The starting design is an antibody Fv that sits on a largely helical patch of a HigA-family addiction module antidote protein from an unclassified Duganella. All structures and binding effects here are predictions, not measurements.

Target: MPRHPGEILREEFLAPLGMKPYALSKALHVAPSHINGILTEKRAITADTALRLARCFGGDPQSWLNLQQAYDLKMAAKAA

Starting design: VH: EVKLLESGPGLVQPSQTLSLTCTVSGFSGKMSLDSWVRQPPGKGLEWIAAIGVDETAFYNSALKSRLSINRDTSKSQVFLKMNSLQTEDTAIYFCTRWEARSRGDYWGPGTMVTVSS VL: DIQMTQSPPSLSASLGDKVTITCQASQDIYRPLAWYQQKPGKAPRQLIRYTSKLILGTPSRFSGSGSGRDFSFSISNVASEDIASYYCLQLQGRQTFGAGTKLEIK

The two are predicted to dock like this:
């Protein structure tokens, strides 16, 4: 199964930080429902969210978009 | 590179309060979890407490009534207090940090605390 | 609180062997699990995070797997530098180490 960026956010950032989804929504200045959608793998990471994640955690926002694109391509290929 | 160094009293008597300080130096991102882990001589690792970016504290349930974890961000220090010390609290105490920028897991060298009459 | 039952408490292996260490959680874990190596007199070092993801610098002969409550850690082609104690750690808020496994070479 291709990895959704929400899985990476959960396992590689939230878990080691002991950070709850609500705390992340506050840190990113977005609605809690927006974060929950990403973390349940029902919502894609947009450019705006990628910028907020990079500001919050460091790193290149393009990395988040690359993960989303890789996921989208794999899901599209699987559906075809 | 992030470096951690524990400091503490070394030898303490039963019933006293342990105060430990972890000093963090080097460049670190703000998004981190700081923890204390202890290891009695010849025994395994035991997680004690952690403090997150929003100052949320987490404690080992068996020890919670005796523990307090705090942080002074301006001095880059993390503190642990443990009340009512007993001989079984004798251990090496490590501080640790995980931080998101480097995804780095950092440990201090540990400080020995002996609880003895 | 989640209990982590790690076994065996000690292992004796010959060079080149494959060894496996297990950890069982007292409830289903939906949070990542890590594996640590500790050599005598040293602080622990993380080898694996998120059940199976090797930390940069971890030799490829180390591996991790698992799901639900059951997790395993394996060393293939055991080398003399692998003499150490190994611990699992569940990484949810109030973290919990397994009791540890001491690996010795025959």
């Amino acid at each position: 199964m291709p990895r959704h960026p929400g899985e990476i956010l959960r396992e590689e950032f939230l878990a080691p930080l002991g950070m709850k989804p609500y705390a992340l929504s506050k840190a990113l200045h977005v609605a809690p429902s927006h974060i929950n959608g990403i973390l349940t793998e029902k919502r894609a990471i947009t450019a705006d969210t990628a910028l907020r994640l990079a500001r919050c955690f460091g790193g290149d926002p393009q990395s988040w978009l690359n993960l989303q694109q890789a996921y989208d391509l794999k899901m599209a290929a699987k559906a075809a | 590179e992030v470096k951690l160094l524990e400091s503490g009293p070394g030898l303490v008597q039963p019933s006293q309060t342990l105060s430990l300080t972890c000093t963090v130096s080097g460049f670190s991102g703000k998004m981190s979890l700081d923890s204390w882990v202890r290891q009695p001589p010849g025994k395994g690792l035991e997680w004690i407490a952690a403090i997150g970016v929003d100052e949320t504290a987490f404690y080992n349930s068996a020890l919670k009534s005796r523990l307090s974890i705090n942080r002074d961000t301006s001095k880059s220090q993390v503190f642990l207090k443990m009340n009512s010390l007993q001989t079984e609290d004798t251990a090496i105490y490590f501080c640790t940090r995980w931080e998101a920028r480097s995804r780095g897991d950092y440990w201090g060298p540990g400080t020995m605390v002996t609880v003895s009459s | 609180d989640i209990q982590m039952t790690q076994s065996p408490p000690s292992l004796s292996a010959s060079l080149g062997d494959k060894v496996t260490i297990t950890c069982q959680a007292s409830q289903d874990i939906y949070r990542p699990l890590a594996w640590y190596q500790q050599k005598p007199g040293k602080a622990p070092r993380q080898l694996i995070r998120y059940t199976s993801k090797l930390i940069l610098g971890t030799p490829s002969r180390f591996s991790g797997s698992g799901s639900g409550r059951d997790f395993s850690f394996s060393i293939s082609n055991v080398a003399s530098e692998d003499i150490a104690s190994y611990y699992c750690l569940q990484l949810q808020g109030r973290q919990t180490f397994g009791a540890g496994t001491k690996l010795e070479i025959k």

Numbering runs sequentially along each chain, not by an antibody scheme. Heavy-chain Met31, Leu33, Trp98 and Ala100 cover a hydrophobic patch formed by target Pro16, Leu17, Met19, Cys56 and Phe57. Beside it, light-chain Tyr50 lies against target Glu11 and Glu12, and the latter forms salt bridges with heavy-chain Arg103 and light-chain Lys53.

Step 1 is light-chain L91Y in CDR-L3, which gives a predicted gain in affinity. The leucine only grazes target Ala15, whereas the tyrosine rests on both Ala15 and Pro16. Aromatic rings sit well against proline, so the broader contact probably explains the gain. This becomes the incumbent, the best design so far and the base for further mutations.

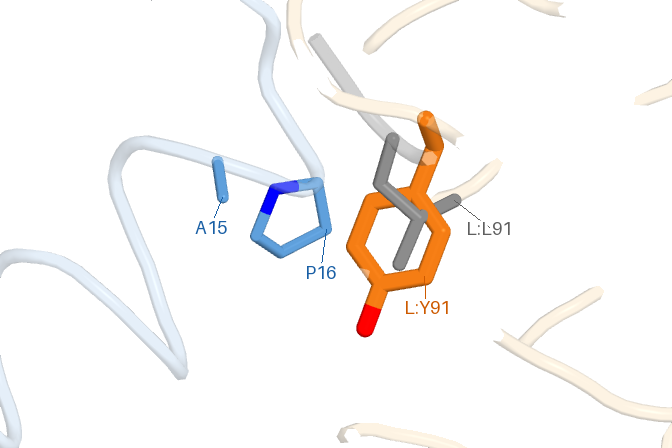
Light-chain L91Y with target Ala15 and Pro16, showing the old side chain in gray, the new one in orange and target residues in blue. In every panel, a dashed line is a polar contact in that particular model; the text follows the consensus of the predictions, so the two can differ.

In step 2, with heavy-chain M31F, T56D and F58K plus light-chain G93S, predicted binding appears enhanced. In CDR-H1, Phe31 keeps the methionine's contacts with target Leu17, Met19, Cys56 and Phe57 and adds Ala27. In CDR-H2, Asp56 comes to brush target Gly18 and Lys20, while heavy-chain Lys58 puts a like charge near that lysine. Light-chain position 93 makes no lasting contact either way. A rigid ring filling the hydrophobic patch is a plausible cause, but it is not isolated. All four mutations carry forward.

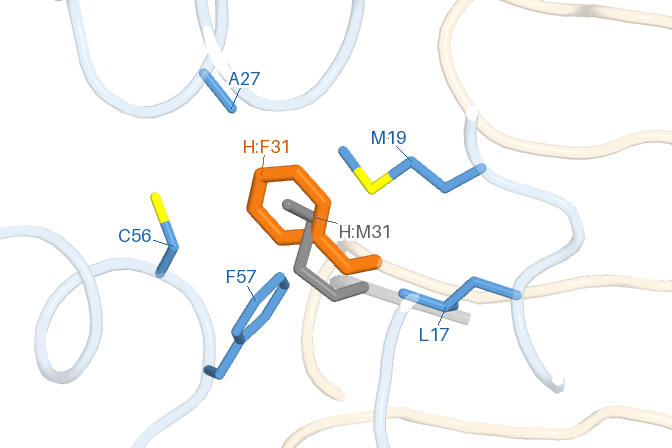
Heavy-chain M31F with target Leu17, Met19, Ala27, Cys56 and Phe57.

Step 3 combines heavy-chain D54G and R103S with light-chain Y50F, and is modelled as a far weaker hit than the incumbent. Heavy-chain Asp54 gives up a salt bridge to target Lys26, and CDR-H3 position 103 loses both target Glu12 and Phe13. The light-chain ring still lies on target Glu11 without its hydroxyl. Shortening the two charged side chains seems the likelier problem, and the set is dropped.

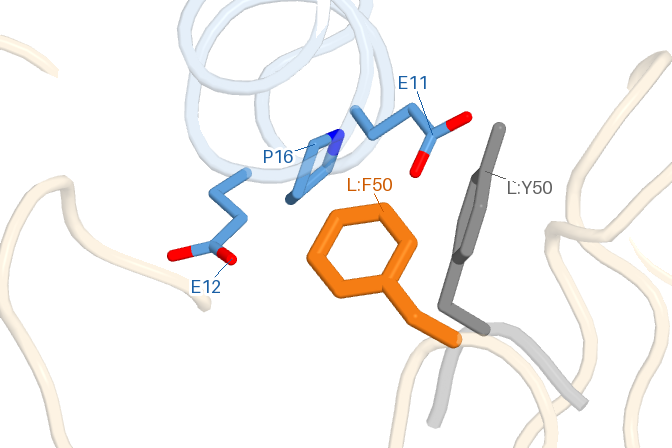
Light-chain Y50F with target Glu11, Glu12 and Pro16.

Step 4, heavy-chain S32G, A100H and R103M with light-chain K53R, gives a large computed loss in affinity. In CDR-H3, His100 meets target Phe13 instead of Leu17 and Phe57, and the methionine keeps none of the arginine's contacts. Heavy-chain position 32 still skims target Leu17. Light-chain Arg53 holds the bridge to target Glu12 but approaches the like charge of Arg3. The whole pose shifts, so blame is hard to assign. The incumbent stays.

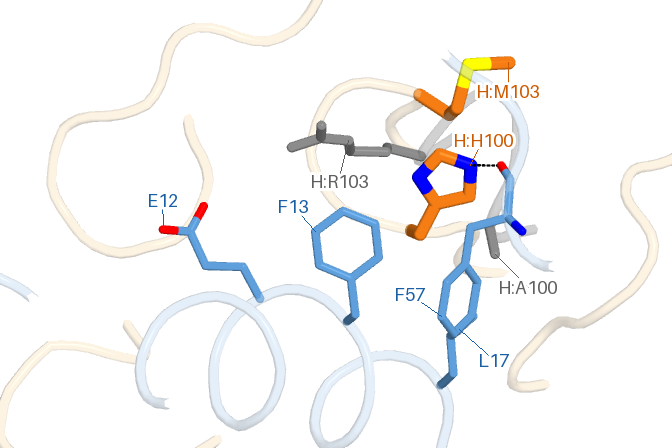
Heavy-chain A100H and R103M with target Glu12, Phe13, Leu17 and Phe57.

With heavy-chain W98Y in step 5, predicted binding appears about the same. The smaller CDR-H3 ring still covers target Pro16 and Leu17 and adds a hydrogen bond to the Glu12 backbone. Meanwhile, heavy-chain Ala100 picks up target Phe13, and heavy-chain Arg103 trades its salt bridge to target Glu12 for simple packing. These changes may cancel, and tryptophan is retained.

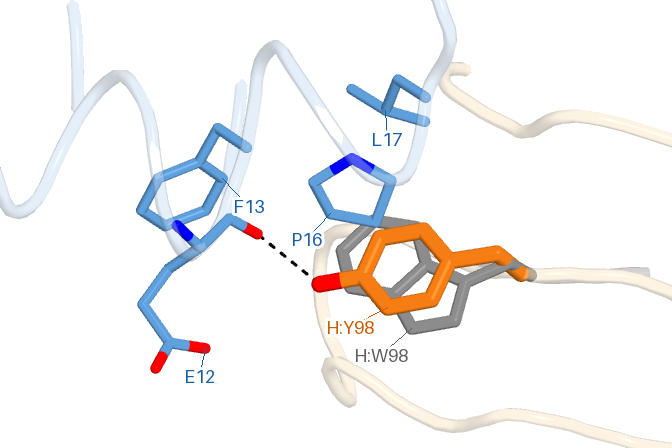
Heavy-chain W98Y with target Glu12, Phe13, Pro16 and Leu17.

Step 6, heavy-chain A100T, is a weaker predicted hit than the incumbent. Threonine touches target Leu17 and Phe57 just as alanine does. Nearby, heavy-chain Trp98 gains target Glu12, but heavy-chain Phe31 loses target Met19. Putting a hydroxyl against a greasy surface without reaching anything new is probably a poor trade, and the mutation is discarded.

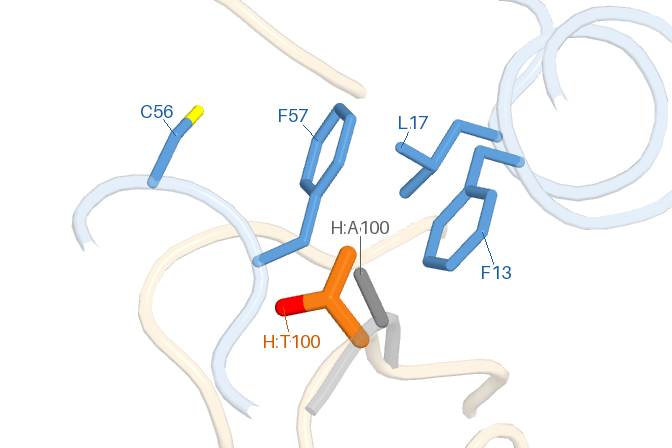
Heavy-chain A100T with target Phe13, Leu17, Cys56 and Phe57.

Step 7 brings heavy-chain F31I and R103G with light-chain Y91R, for a large predicted loss in affinity. The binder can no longer be placed reliably, so there are no new contacts to read. The mutations remove two rings from hydrophobic sites, along with the arginine lying on target Glu12 and Phe13. Any of these could matter, and none is kept.

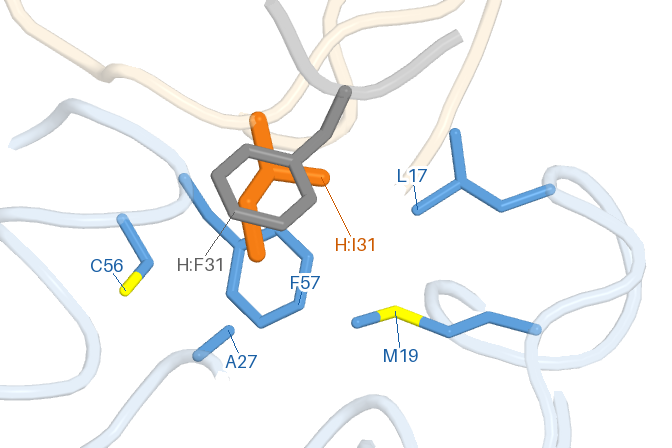
Heavy-chain F31I with target Leu17, Met19, Ala27, Cys56 and Phe57.

In step 8, with heavy-chain G52T and A100I plus light-chain P32V, modelled binding appears enhanced. Heavy-chain Ile100 spans target Phe13 as well as Leu17 and Phe57. It branches like threonine but is longer and wholly nonpolar, which may suit this patch better. Heavy-chain Thr52 reaches target Gly18 and light-chain Val32 reaches target Glu11, where neither predecessor has steady contact in the incumbent.

Heavy-chain Asp54 and Lys58 also settle on target Ala23 and Gly18, and heavy-chain Asp56 forms a salt bridge with target Lys20. Against that, heavy-chain Trp98 leaves target Leu17, and heavy-chain Arg103 loses its bridge to target Glu12 and its packing on Phe13. The credit cannot be divided, and all three mutations enter the incumbent.

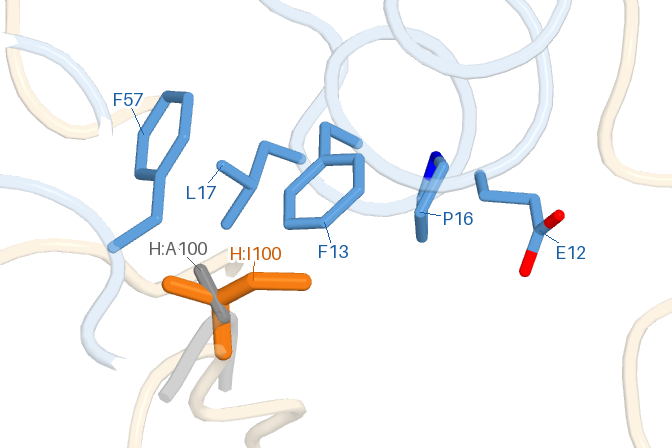
Heavy-chain A100I with target Glu12, Phe13, Pro16, Leu17 and Phe57.

Step 9, heavy-chain V53F in CDR-H2, is predicted to be a comparable hit to the incumbent. Either side chain lies against target Met19, and heavy-chain Asp54 slips off target Ala23. The extra bulk finds no new partner, and valine stays.

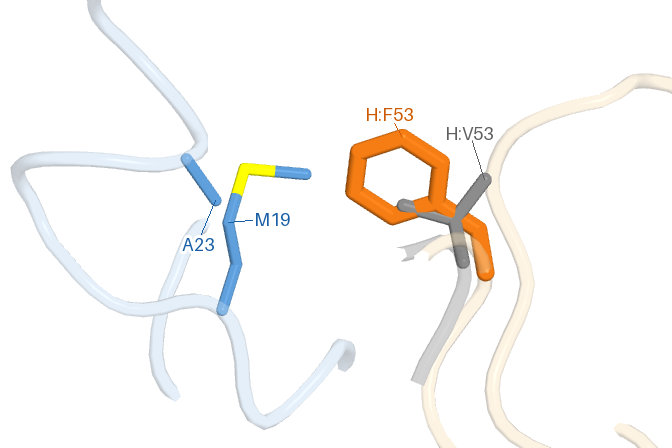
Heavy-chain V53F with target Met19 and Ala23.

Step 10, light-chain Q92S, shows essentially no change in computed affinity. Neither residue at this CDR-L3 position engages the target steadily, which fits the result. Glutamine remains.

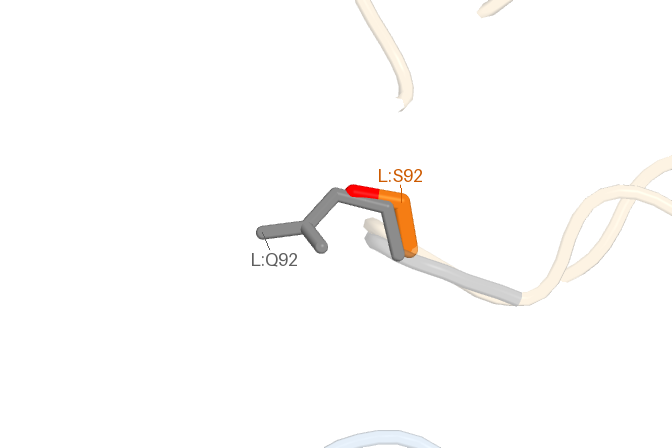
Light-chain Q92S, with no target residue near enough to draw.

With light-chain R49L in step 11, predicted binding appears diminished. This framework arginine only brushes target Pro16, and leucine loses even that, which hardly explains the drop. Heavy-chain Arg101 also loses its hydrogen bond to the backbone of target Cys56, so the framework residue may help position CDR-H3. The mutation is rejected.

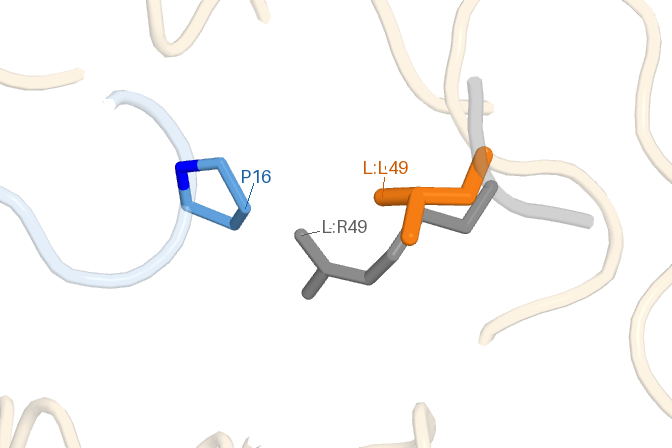
Light-chain R49L with target Pro16.

Step 12, heavy-chain K58R with light-chain K53R and Y91L, is modelled as a comparable hit. Heavy-chain Arg58 loses the lysine's backbone hydrogen bond to target Gly18, light-chain Arg53 keeps the bridge to target Glu12, and light-chain Leu91 only skims target Ala15 and Pro16. Heavy-chain Phe31 and Trp98 lose some packing too. New contacts may compensate, including light-chain Val32 on target Pro16 and a hydrogen bond from heavy-chain Arg103 to the target Phe57 backbone. Reversing step 1 can apparently be absorbed in this setting, but the incumbent stands.

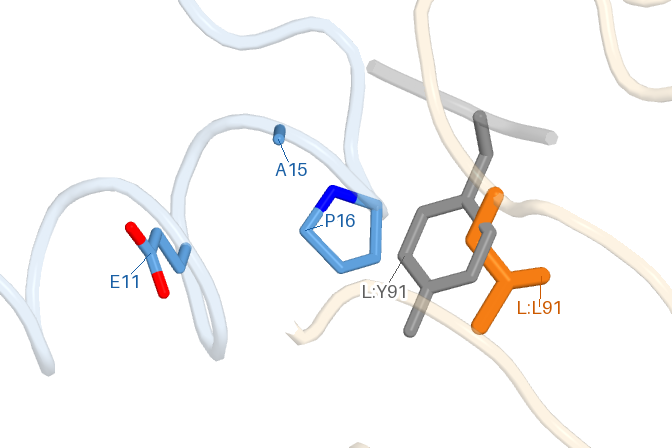
Light-chain Y91L with target Glu11, Ala15 and Pro16.

Step 13 joins heavy-chain K58Y, W98Y and E99D with light-chain Y30R, for no real change in predicted affinity. Heavy-chain Tyr58 keeps target Gly18 and adds Lys20, heavy-chain Tyr98 covers target Leu17 as well as Pro16, and heavy-chain position 99 remains out of contact. In CDR-L1, Arg30 adds salt bridges to target Glu7 and Glu11 but sits near Arg10, while light-chain Arg49 bridges to target Glu12. Repulsion and the cost of stripping water from charges may offset the new pairs. The set is not adopted.

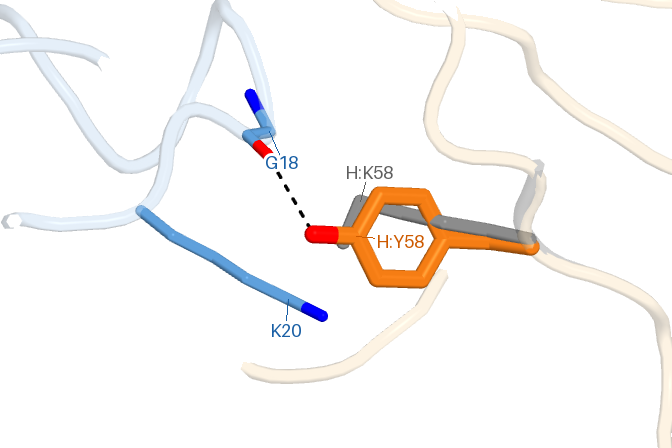
Heavy-chain K58Y with target Gly18 and Lys20.

With light-chain Y91F in step 14, modelled binding appears largely unaffected. The ring stays on target Pro16 but leaves Ala15, while CDR-H2 exchanges some packing for hydrogen bonds to the target backbone at Leu17 and Lys20. This suggests the ring matters more than its hydroxyl. Tyrosine is kept.

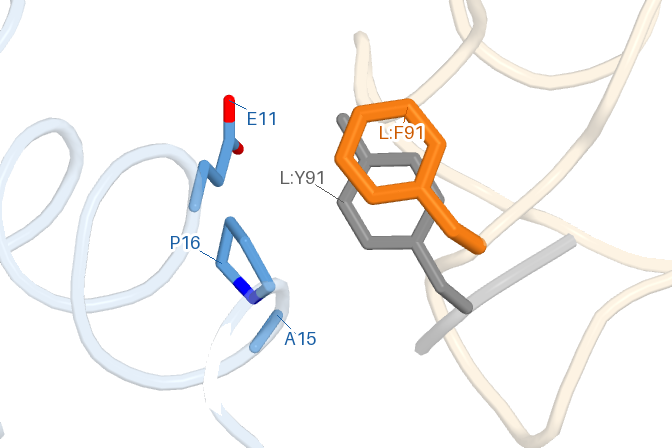
Light-chain Y91F with target Glu11, Ala15 and Pro16.

Step 15, light-chain K53R alone, is expected to be a comparable hit to the incumbent. Both bases reach from CDR-L2 to form a salt bridge with target Glu12, though arginine also comes near target Arg3. Either seems to serve, and lysine stays.

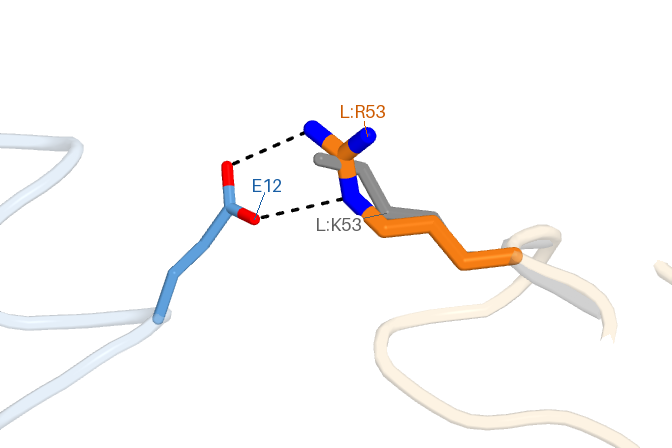
Light-chain K53R with target Glu12.

Step 16, heavy-chain R103S alone, gives a predicted loss in affinity. By now the arginine only grazes target Phe13 and Phe57, and serine makes no steady contact. Its neighbours lose more: heavy-chain Ile100 leaves target Phe57, and heavy-chain Arg101 loses its hydrogen bonds to the backbone of target Arg55 and Cys56. Heavy-chain Arg103 probably supports the shape of CDR-H3, and it is retained.

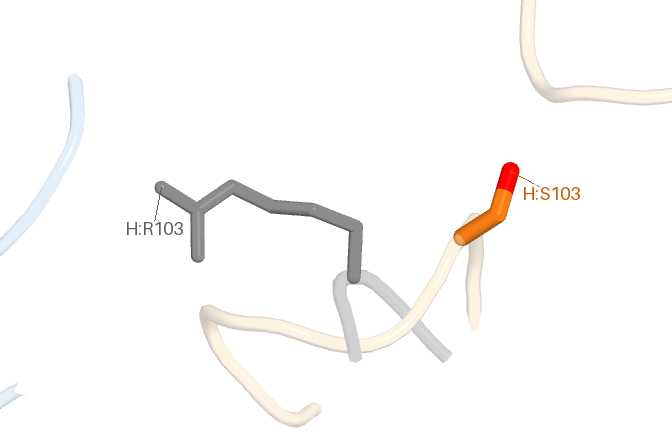
Heavy-chain R103S, with the old binder laid onto the new pose and no target residue near enough to draw.

The best design overall is the step 8 incumbent, predicted to bind far better than the start. It carries heavy-chain M31F, G52T, T56D, F58K and A100I, and light-chain P32V, L91Y and G93S.

Final design: VH: EVKLLESGPGLVQPSQTLSLTCTVSGFSGKFSLDSWVRQPPGKGLEWIAAITVDEDAKYNSALKSRLSINRDTSKSQVFLKMNSLQTEDTAIYFCTRWEIRSRGDYWGPGTMVTVSS VL: DIQMTQSPPSLSASLGDKVTITCQASQDIYRVLAWYQQKPGKAPRQLIRYTSKLILGTPSRFSGSGSGRDFSFSISNVASEDIASYYCLQYQSRQTFGAGTKLEIK

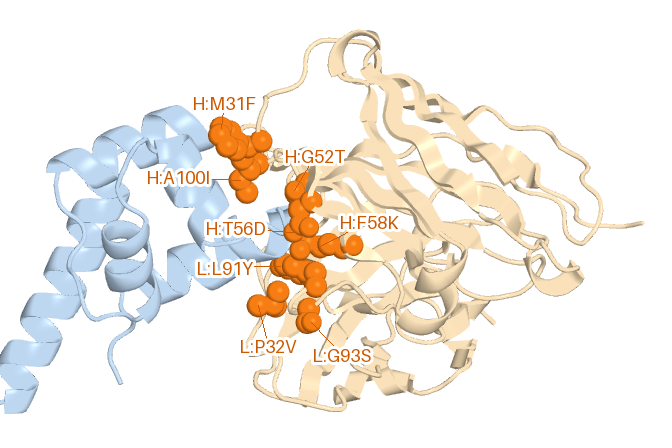
The final complex, with the target pale blue, the binder pale orange and side chains that differ from the start as orange spheres.

The predictions favor broad nonpolar cover of the target's hydrophobic patch. That means heavy-chain Phe31 and Ile100 around target Leu17 and Phe57, although both arrive alongside other mutations, and aromatic rings at heavy-chain 98 and light-chain 91 against target Pro16. At the rim, the favored design has a positive side chain at light-chain 53 for target Glu12, light-chain Tyr30, Val32 and Tyr50 around target Glu11, and CDR-H2 along target Gly18 to Lys20, with heavy-chain Asp56 answering the lysine's charge.

They also favor keeping heavy-chain Arg101 bonded to the target backbone, and retaining heavy-chain Arg103 and light-chain Arg49, which seem to support it despite little contact of their own. The changes to avoid are replacing those two supporting arginines and putting a polar side chain at heavy-chain 100. Extra bulk at heavy-chain 53 brings no predicted benefit, and more salt bridges at the rim do not guarantee one.